How do you hold on to a protein surface where greasy side chains, acidic groups and bare backbone lie side by side? A binder has to cover the hydrocarbon while offering partners to the polar groups it takes away from water. That was the problem posed by this site on a group-specific protein from Vagococcus.

The target sequence was: MLEQVKVAGTVILNQEDGHKKFLVRKENDQVEFVMTKVDNEYTSLACILNEFRDEVHLDTGNMELVELTSVYFGELKMPLFVFSLDEEKDSLDVEDSIFSWEDPKTLREILENFEISGVPYLS

The starting binder, a helical miniprotein of 94 residues, was: GMKELLKKASEFLDNLGGSNEPFRELVRKFVESGMDDPRLQRRFWLQFMKIAAEKGVSKKYVEAAAMEAYLNSKGDTIEEVMKKFFAALDTLKQ

This is the structural model for those sequences.
């Protein structure tokens, strides 16, 4: 049962003023969870952590995993890992990339296209 | 009980190599809270999963067991989730 080909992730950025932002990927005017392929060498969680470290350039050691669930994107089922990160004095610069920090309103729009199943992904 | 499961979890992470200081600190805080706080139980388990993934990226059976245990655990205590995890590990290693 090797049907899973992708993994999704997001990061909740806790800003100093108490507001929250979410890490998203922008693709063709669409806003999506960060996604990457799961290959034979790495686990889903490792793949998404590698994506955040290598492509988004986040310090994954400072992130806390706060939620794991399953989502559907169309008919494609994948795990969704949600991390938390406190805004630090260090810059979290994602400018000039396909990634951005977005308001919670944007997350609501993403969730209209992703259906959270809550069903075990590996069953 | 939970004390034995925490010992198993710690030994499991030790066998993956590397430093366990972040996990030991999490365990310490969890024990100090009285181990019956569901929010800390959930944080403990999720951080265990993250640490395991960071240590053992080539061990897909570990992630499969952890995801199965967590996603099938609606309503379960973290103790029950941990028992399911270790049972699943034995099955998936076959």
């Amino acid at each position: 049962m090797l049907e899973q080909v992708k993994v999704a992730g997001t990061v909740i950025l806790n800003q100093e003023d108490g507001h929250k932002k979410f890490l998203v990927r922008k693709e063709n005017d669409q806003v999506e969870f960060v996604m990457t392929k799961v290959d034979n060498e790495y686990t889903s969680l490792a793949c998404i952590l590698n994506e955040f470290r290598d492509e988004v350039h986040l310090d994954t050691g400072n992130m806390e995993l706060v939620e794991l669930t399953s989502v559907y994107f169309g008919e494609l089922k994948m795990p969704l890992f949600v991390f938390s990160l406190d805004e630090e004095k260090d810059s979290l610069d994602v400018e000039d990339s396909i990634f951005s920090w977005e308001d919670p309103k944007t997350l609501r729009e993403i969730l209209e296209n992703f259906e959270i199943s809550g069903v075990p992904y590996l069953s | 009980g939970m004390k034995e499961l925490l010992k198993k979890a710690s030994e499991f992470l030790d066998n993956l190599g590397g430093s366990n200081e972040p996990f030991r600190e999490l365990v310490r805080k969890f024990v100090e809270s009285g181990m019956d706080d569901p929010r800390l139980q959930r944080r403990f388990w999720l951080q265990f999963m993250k640490i395991a993934a960071e240590k053992g990226v080539s061990k897909k059976y570990v992630e499969a067991a952890a995801m199965e245990a967590y996603l099938n655990s609606k309503g379960d205590t973290i103790e029950e989730v941990m028992k399911k995890f270790f049972a699943a590990l034995d099955t998936l290693k076959q």

Every structure and every change in binding described here was computed, not measured.

At the start, the binder's third helix lay against the target strand that begins at E64, and its fourth helix reached from target T43 across to L68 and Y121. Each design altered the current lead, and all substitutions were in the binder.

The first design, L to R at position 46, had weaker predicted binding. The leucine, in the third helix, had rested on target L65 and V66, and with arginine no reliable binding arrangement emerged. A charge was probably unwelcome on that hydrophobic patch.

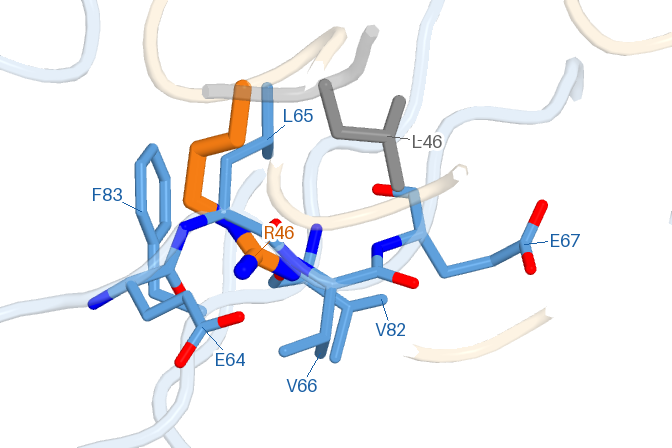
L to R at position 46, overlaid on the earlier pose, with the old side chain gray, the new one orange and target residues, including L65 and V66, blue. Dashes in these pictures mark polar contacts in a single prediction; the text goes by what most predictions agree on, which may be fewer bonds.

Y to F at position 70 left predicted affinity about the same. Removing this fourth-helix hydroxyl cost a hydrogen bond to target E67, but the ring stayed on target L68 and reached Y121, perhaps in compensation. The tyrosine was kept.

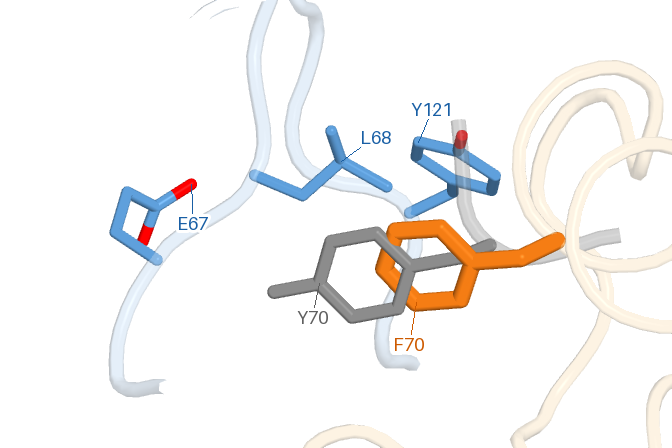
Y to F at position 70, with target E67, L68 and Y121.

A to L at position 53 was inferior by the score. The alanine, in the third helix, had sat against target L45, and the leucine design could not be placed with confidence. There was probably little room for more than a methyl group.

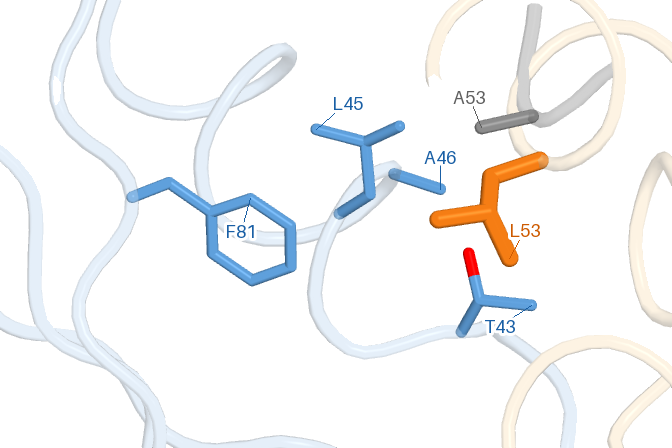
A to L at position 53, near target T43, L45, A46 and F81.

With V to F at position 62, predicted binding was stronger, and this design became the current lead. Neither side chain, on the fourth helix, made steady contact with the target. Elsewhere, binder A53 gained contact with target A46, while binder K60 lost a hydrogen bond to the backbone of target D39. The contacts did not clearly explain the gain, which may have come from packing within the binder.

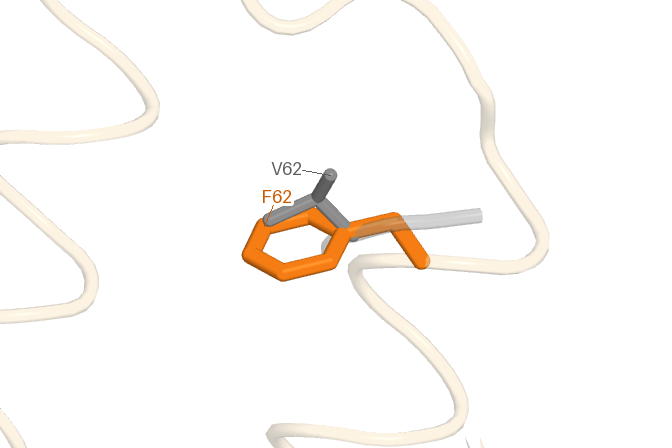
V to F at position 62, with no target residue near enough to be drawn.

M to Q at position 49 lowered predicted affinity. Both side chains only grazed target L45 and L68 from the third helix, but the binder shifted: its E63 lost a hydrogen bond to target S44, and its M67 left target L68. The more hydrophobic methionine may have helped to seat the helices.

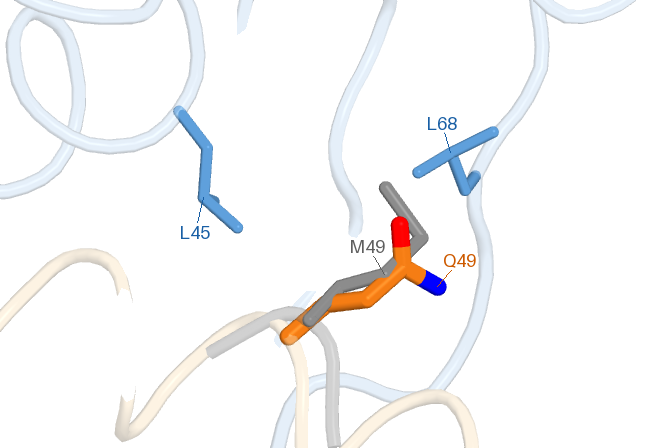
M to Q at position 49, beside target L45 and L68.

L to P at position 46 made predicted binding far weaker. Leucine had covered target L65, V66 and E67, whereas proline gave no dependable model of the complex. Proline lacks the backbone NH that a helix needs, so it probably distorted the helix as well as removing the packing.

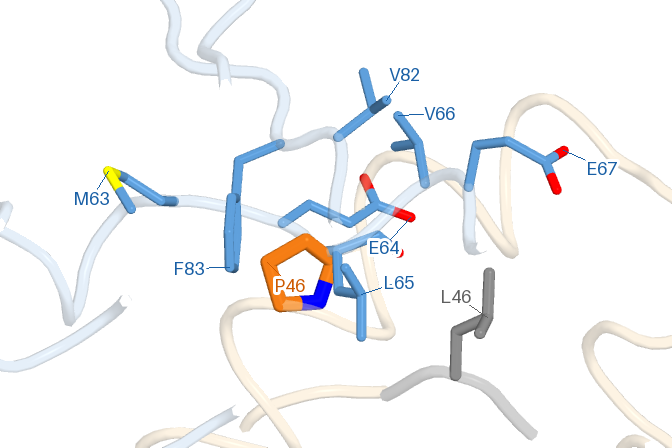
L to P at position 46, overlaid on the earlier pose, near target L65, V66 and E67.

A to M at position 53 was far inferior by the score. The alanine had been tucked against target L45 and A46, and with methionine the binder's placement became uncertain. As with leucine, the likely trouble was bulk, even from a flexible chain.

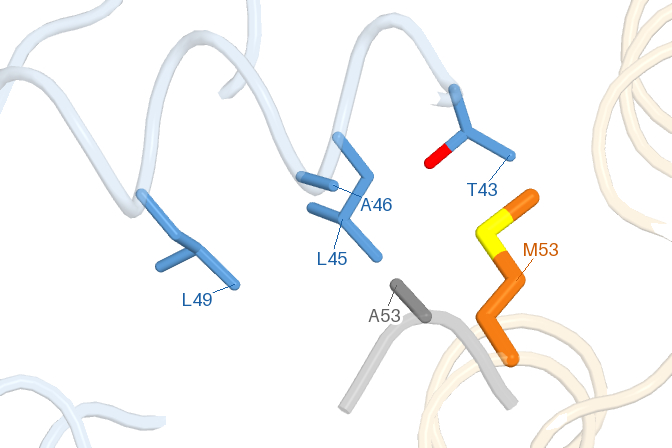
A to M at position 53, with target T43, L45, A46 and L49.

After L to K at position 71, predicted binding was essentially unchanged. In the current lead this fourth-helix leucine only brushed target L68, T69 and S70, and lysine made no lasting contact. Apparently there was little to lose, and the substitution was not carried forward.

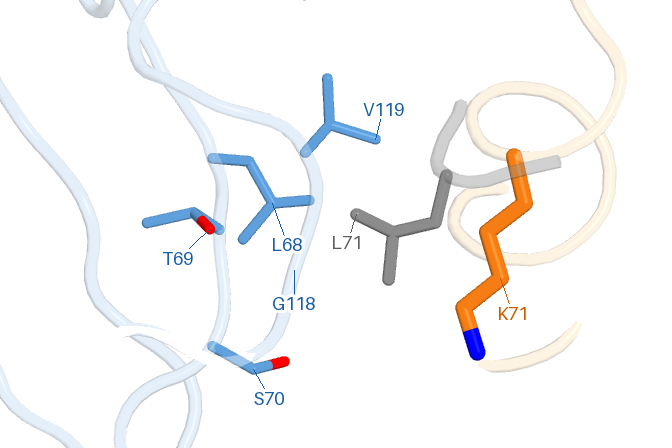
L to K at position 71, near target L68, T69 and S70.

The next design combined E to D at position 54 with Y to I at position 70, and its predicted affinity was far lower. Binder E54 had merely skimmed target L49, T60 and G61, whereas binder Y70 had hydrogen-bonded to target E67 and leaned on L68. No convincing complex emerged. Losing the aromatic ring was a plausible cause, but neither substitution was tested alone.

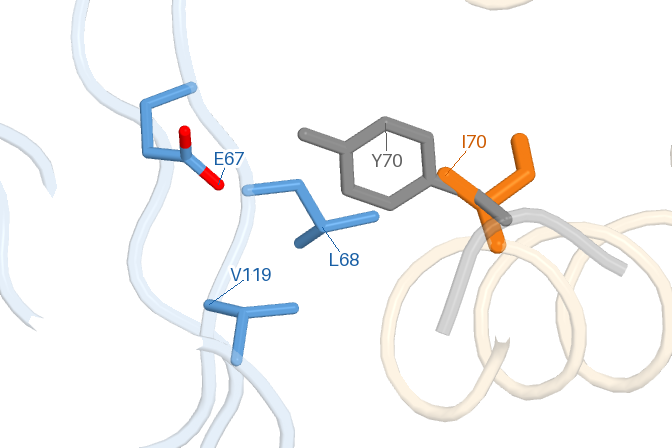
Y to I at position 70, overlaid on the earlier pose, with target E67, L68 and V119.

L to N at position 46 gave far weaker predicted binding. The leucine's fit against target L65, V66 and E67 gave way to an uncertain arrangement. Asparagine is branched like leucine but polar, so, taken with arginine and proline, it suggested a need for a hydrophobic residue that sits well in a helix.

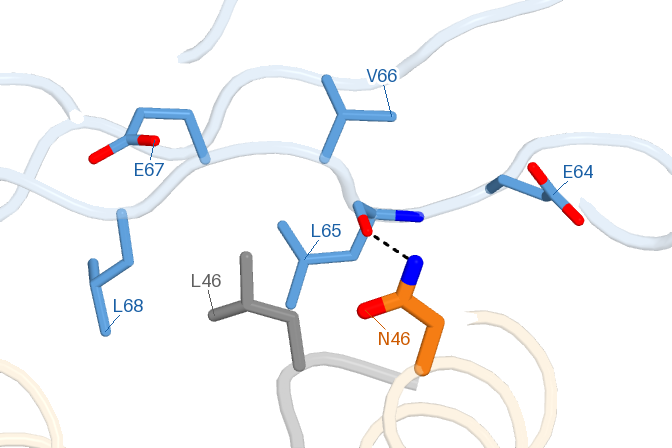
L to N at position 46, along target E64 to L68.

For Q to R at position 47, predicted affinity was lower. From the third helix, glutamine had lain against target E64 and hydrogen-bonded to the backbone of target L65. Arginine kept neither interaction, though binder K59 gained contact with target N40. An amide matched to the strand's backbone seemed to be worth more than a positive charge near an acid.

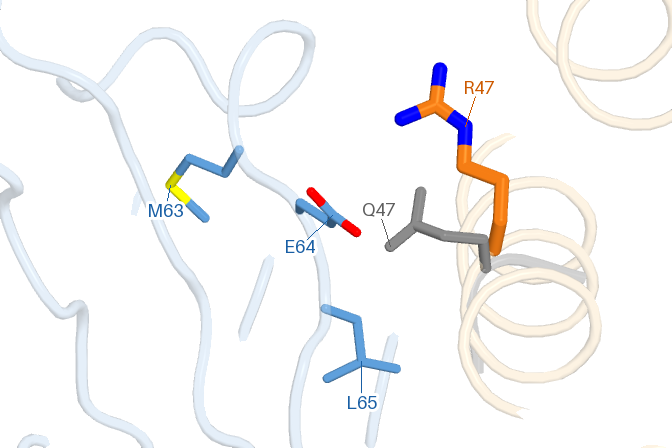
Q to R at position 47, with target M63, E64 and L65.

V to L at position 57 proved inferior by the score. In the loop between the third and fourth helices, both residues made only glancing contact with target T43, so the contacts offered no explanation.

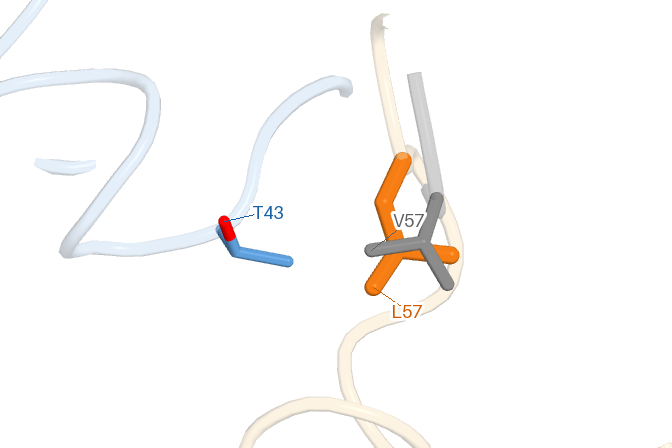
V to L at position 57, beside target T43.

V to A at position 57 raised predicted affinity and was carried forward. The touch on target T43 stayed faint, but binder P38, M49 and V81 gained contacts with target S123, L68 and L122, respectively. Alanine ranked above valine, and valine above leucine, suggesting that a smaller loop residue let the binder settle more closely.

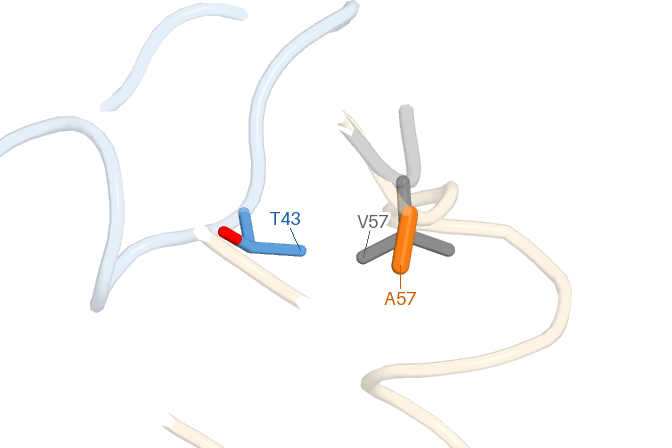
V to A at position 57, beside target T43.

R to A at position 42 weakened predicted binding. Alanine preserved this third-helix position's contact with target L122 but gave up the salt bridge to target E67. New contacts, from binder R43 to target V66 and from binder K59 to the backbone of target D39, apparently did not repay the lost charge pair.

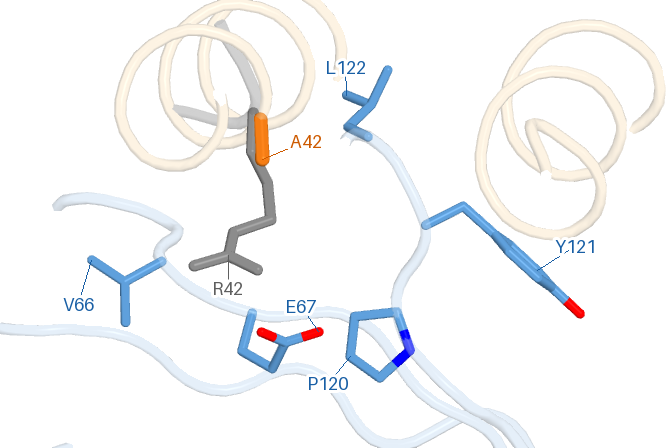
R to A at position 42, with target residues including E67 and L122.

A to K at position 64, together with L to F at position 71, was superior by the score and became the current lead. The fourth-helix alanine had scarcely reached target M1, and lysine found no steady partner. At position 71, the leucine's light touch gave way to a ring seated on target M1, L68 and T69. Binder L46 also reached target L68, binder M67 met target F81, and binder Y70 hydrogen-bonded to the backbone of target L68. The contacts pointed toward the phenylalanine, but the gain belonged to the pair.

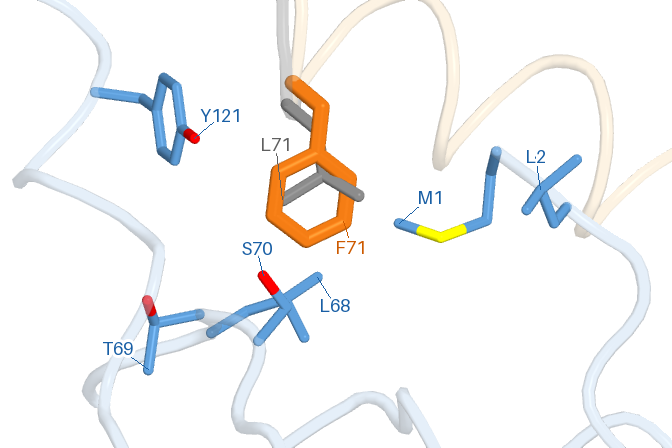
L to F at position 71, with target residues including M1, L68 and T69.

With F to H at position 71, predicted binding was far weaker. Histidine touched target L68 and P120 but no longer rested on M1 and T69. Binder L46 lost its contact with target L68, and binder E63 and Y70 lost hydrogen bonds to the backbone of target L45 and L68, respectively. The smaller, more polar ring seemed to unsettle the wider interface. Polarity alone was an incomplete explanation, since lysine had been tolerated here in an earlier lead.

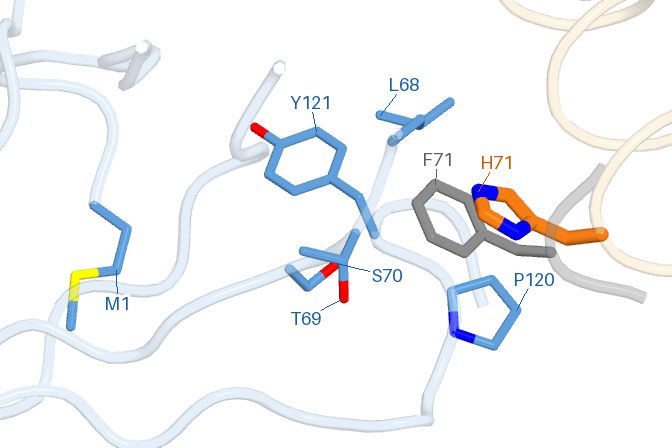
F to H at position 71, near target M1, L68, T69 and P120.

The best design overall therefore carried V to A at position 57, V to F at position 62, A to K at position 64 and L to F at position 71. It was far superior to the start by the score, and its interface was predicted with confidence.

Its sequence was: GMKELLKKASEFLDNLGGSNEPFRELVRKFVESGMDDPRLQRRFWLQFMKIAAEKGASKKYFEKAAMEAYFNSKGDTIEEVMKKFFAALDTLKQ

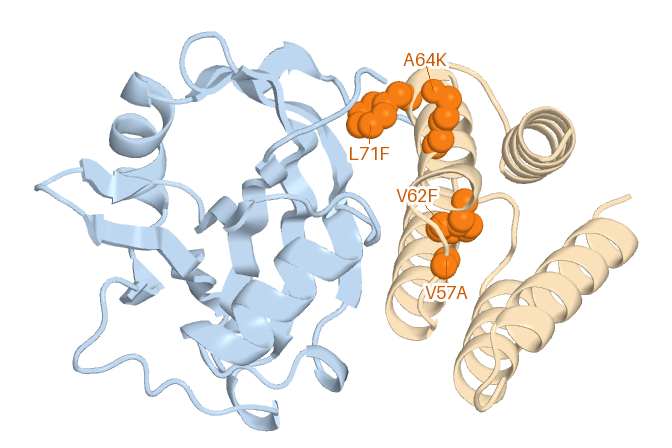
The whole final complex, with the target pale blue, the binder pale orange and the side chains that differ from the start as orange spheres.

So what did this target want from a binder? Along the target strand from E64 to L68, the predictions favored a hydrophobic leucine at binder position 46, a glutamine at 47 to bond with the backbone, and an arginine at 42 to pair with target E67. Around target L68 they favored methionine at binder position 49, an aromatic ring at 70, where the hydroxyl was dispensable, and phenylalanine at 71, which arrived alongside lysine at 64. They preferred small alanines at binder positions 53 and 57 and, away from direct contact, phenylalanine at 62. Binder R43, K50, E63 and M67 also carried the modelled interface, through a salt bridge, hydrogen bonds and packing, but were never varied.

The changes to avoid, by these predictions, were charge, polarity or proline at binder position 46, added bulk at 53 or 57, glutamine at 49, histidine at 71, and the loss of the polar pairings made by positions 42 and 47.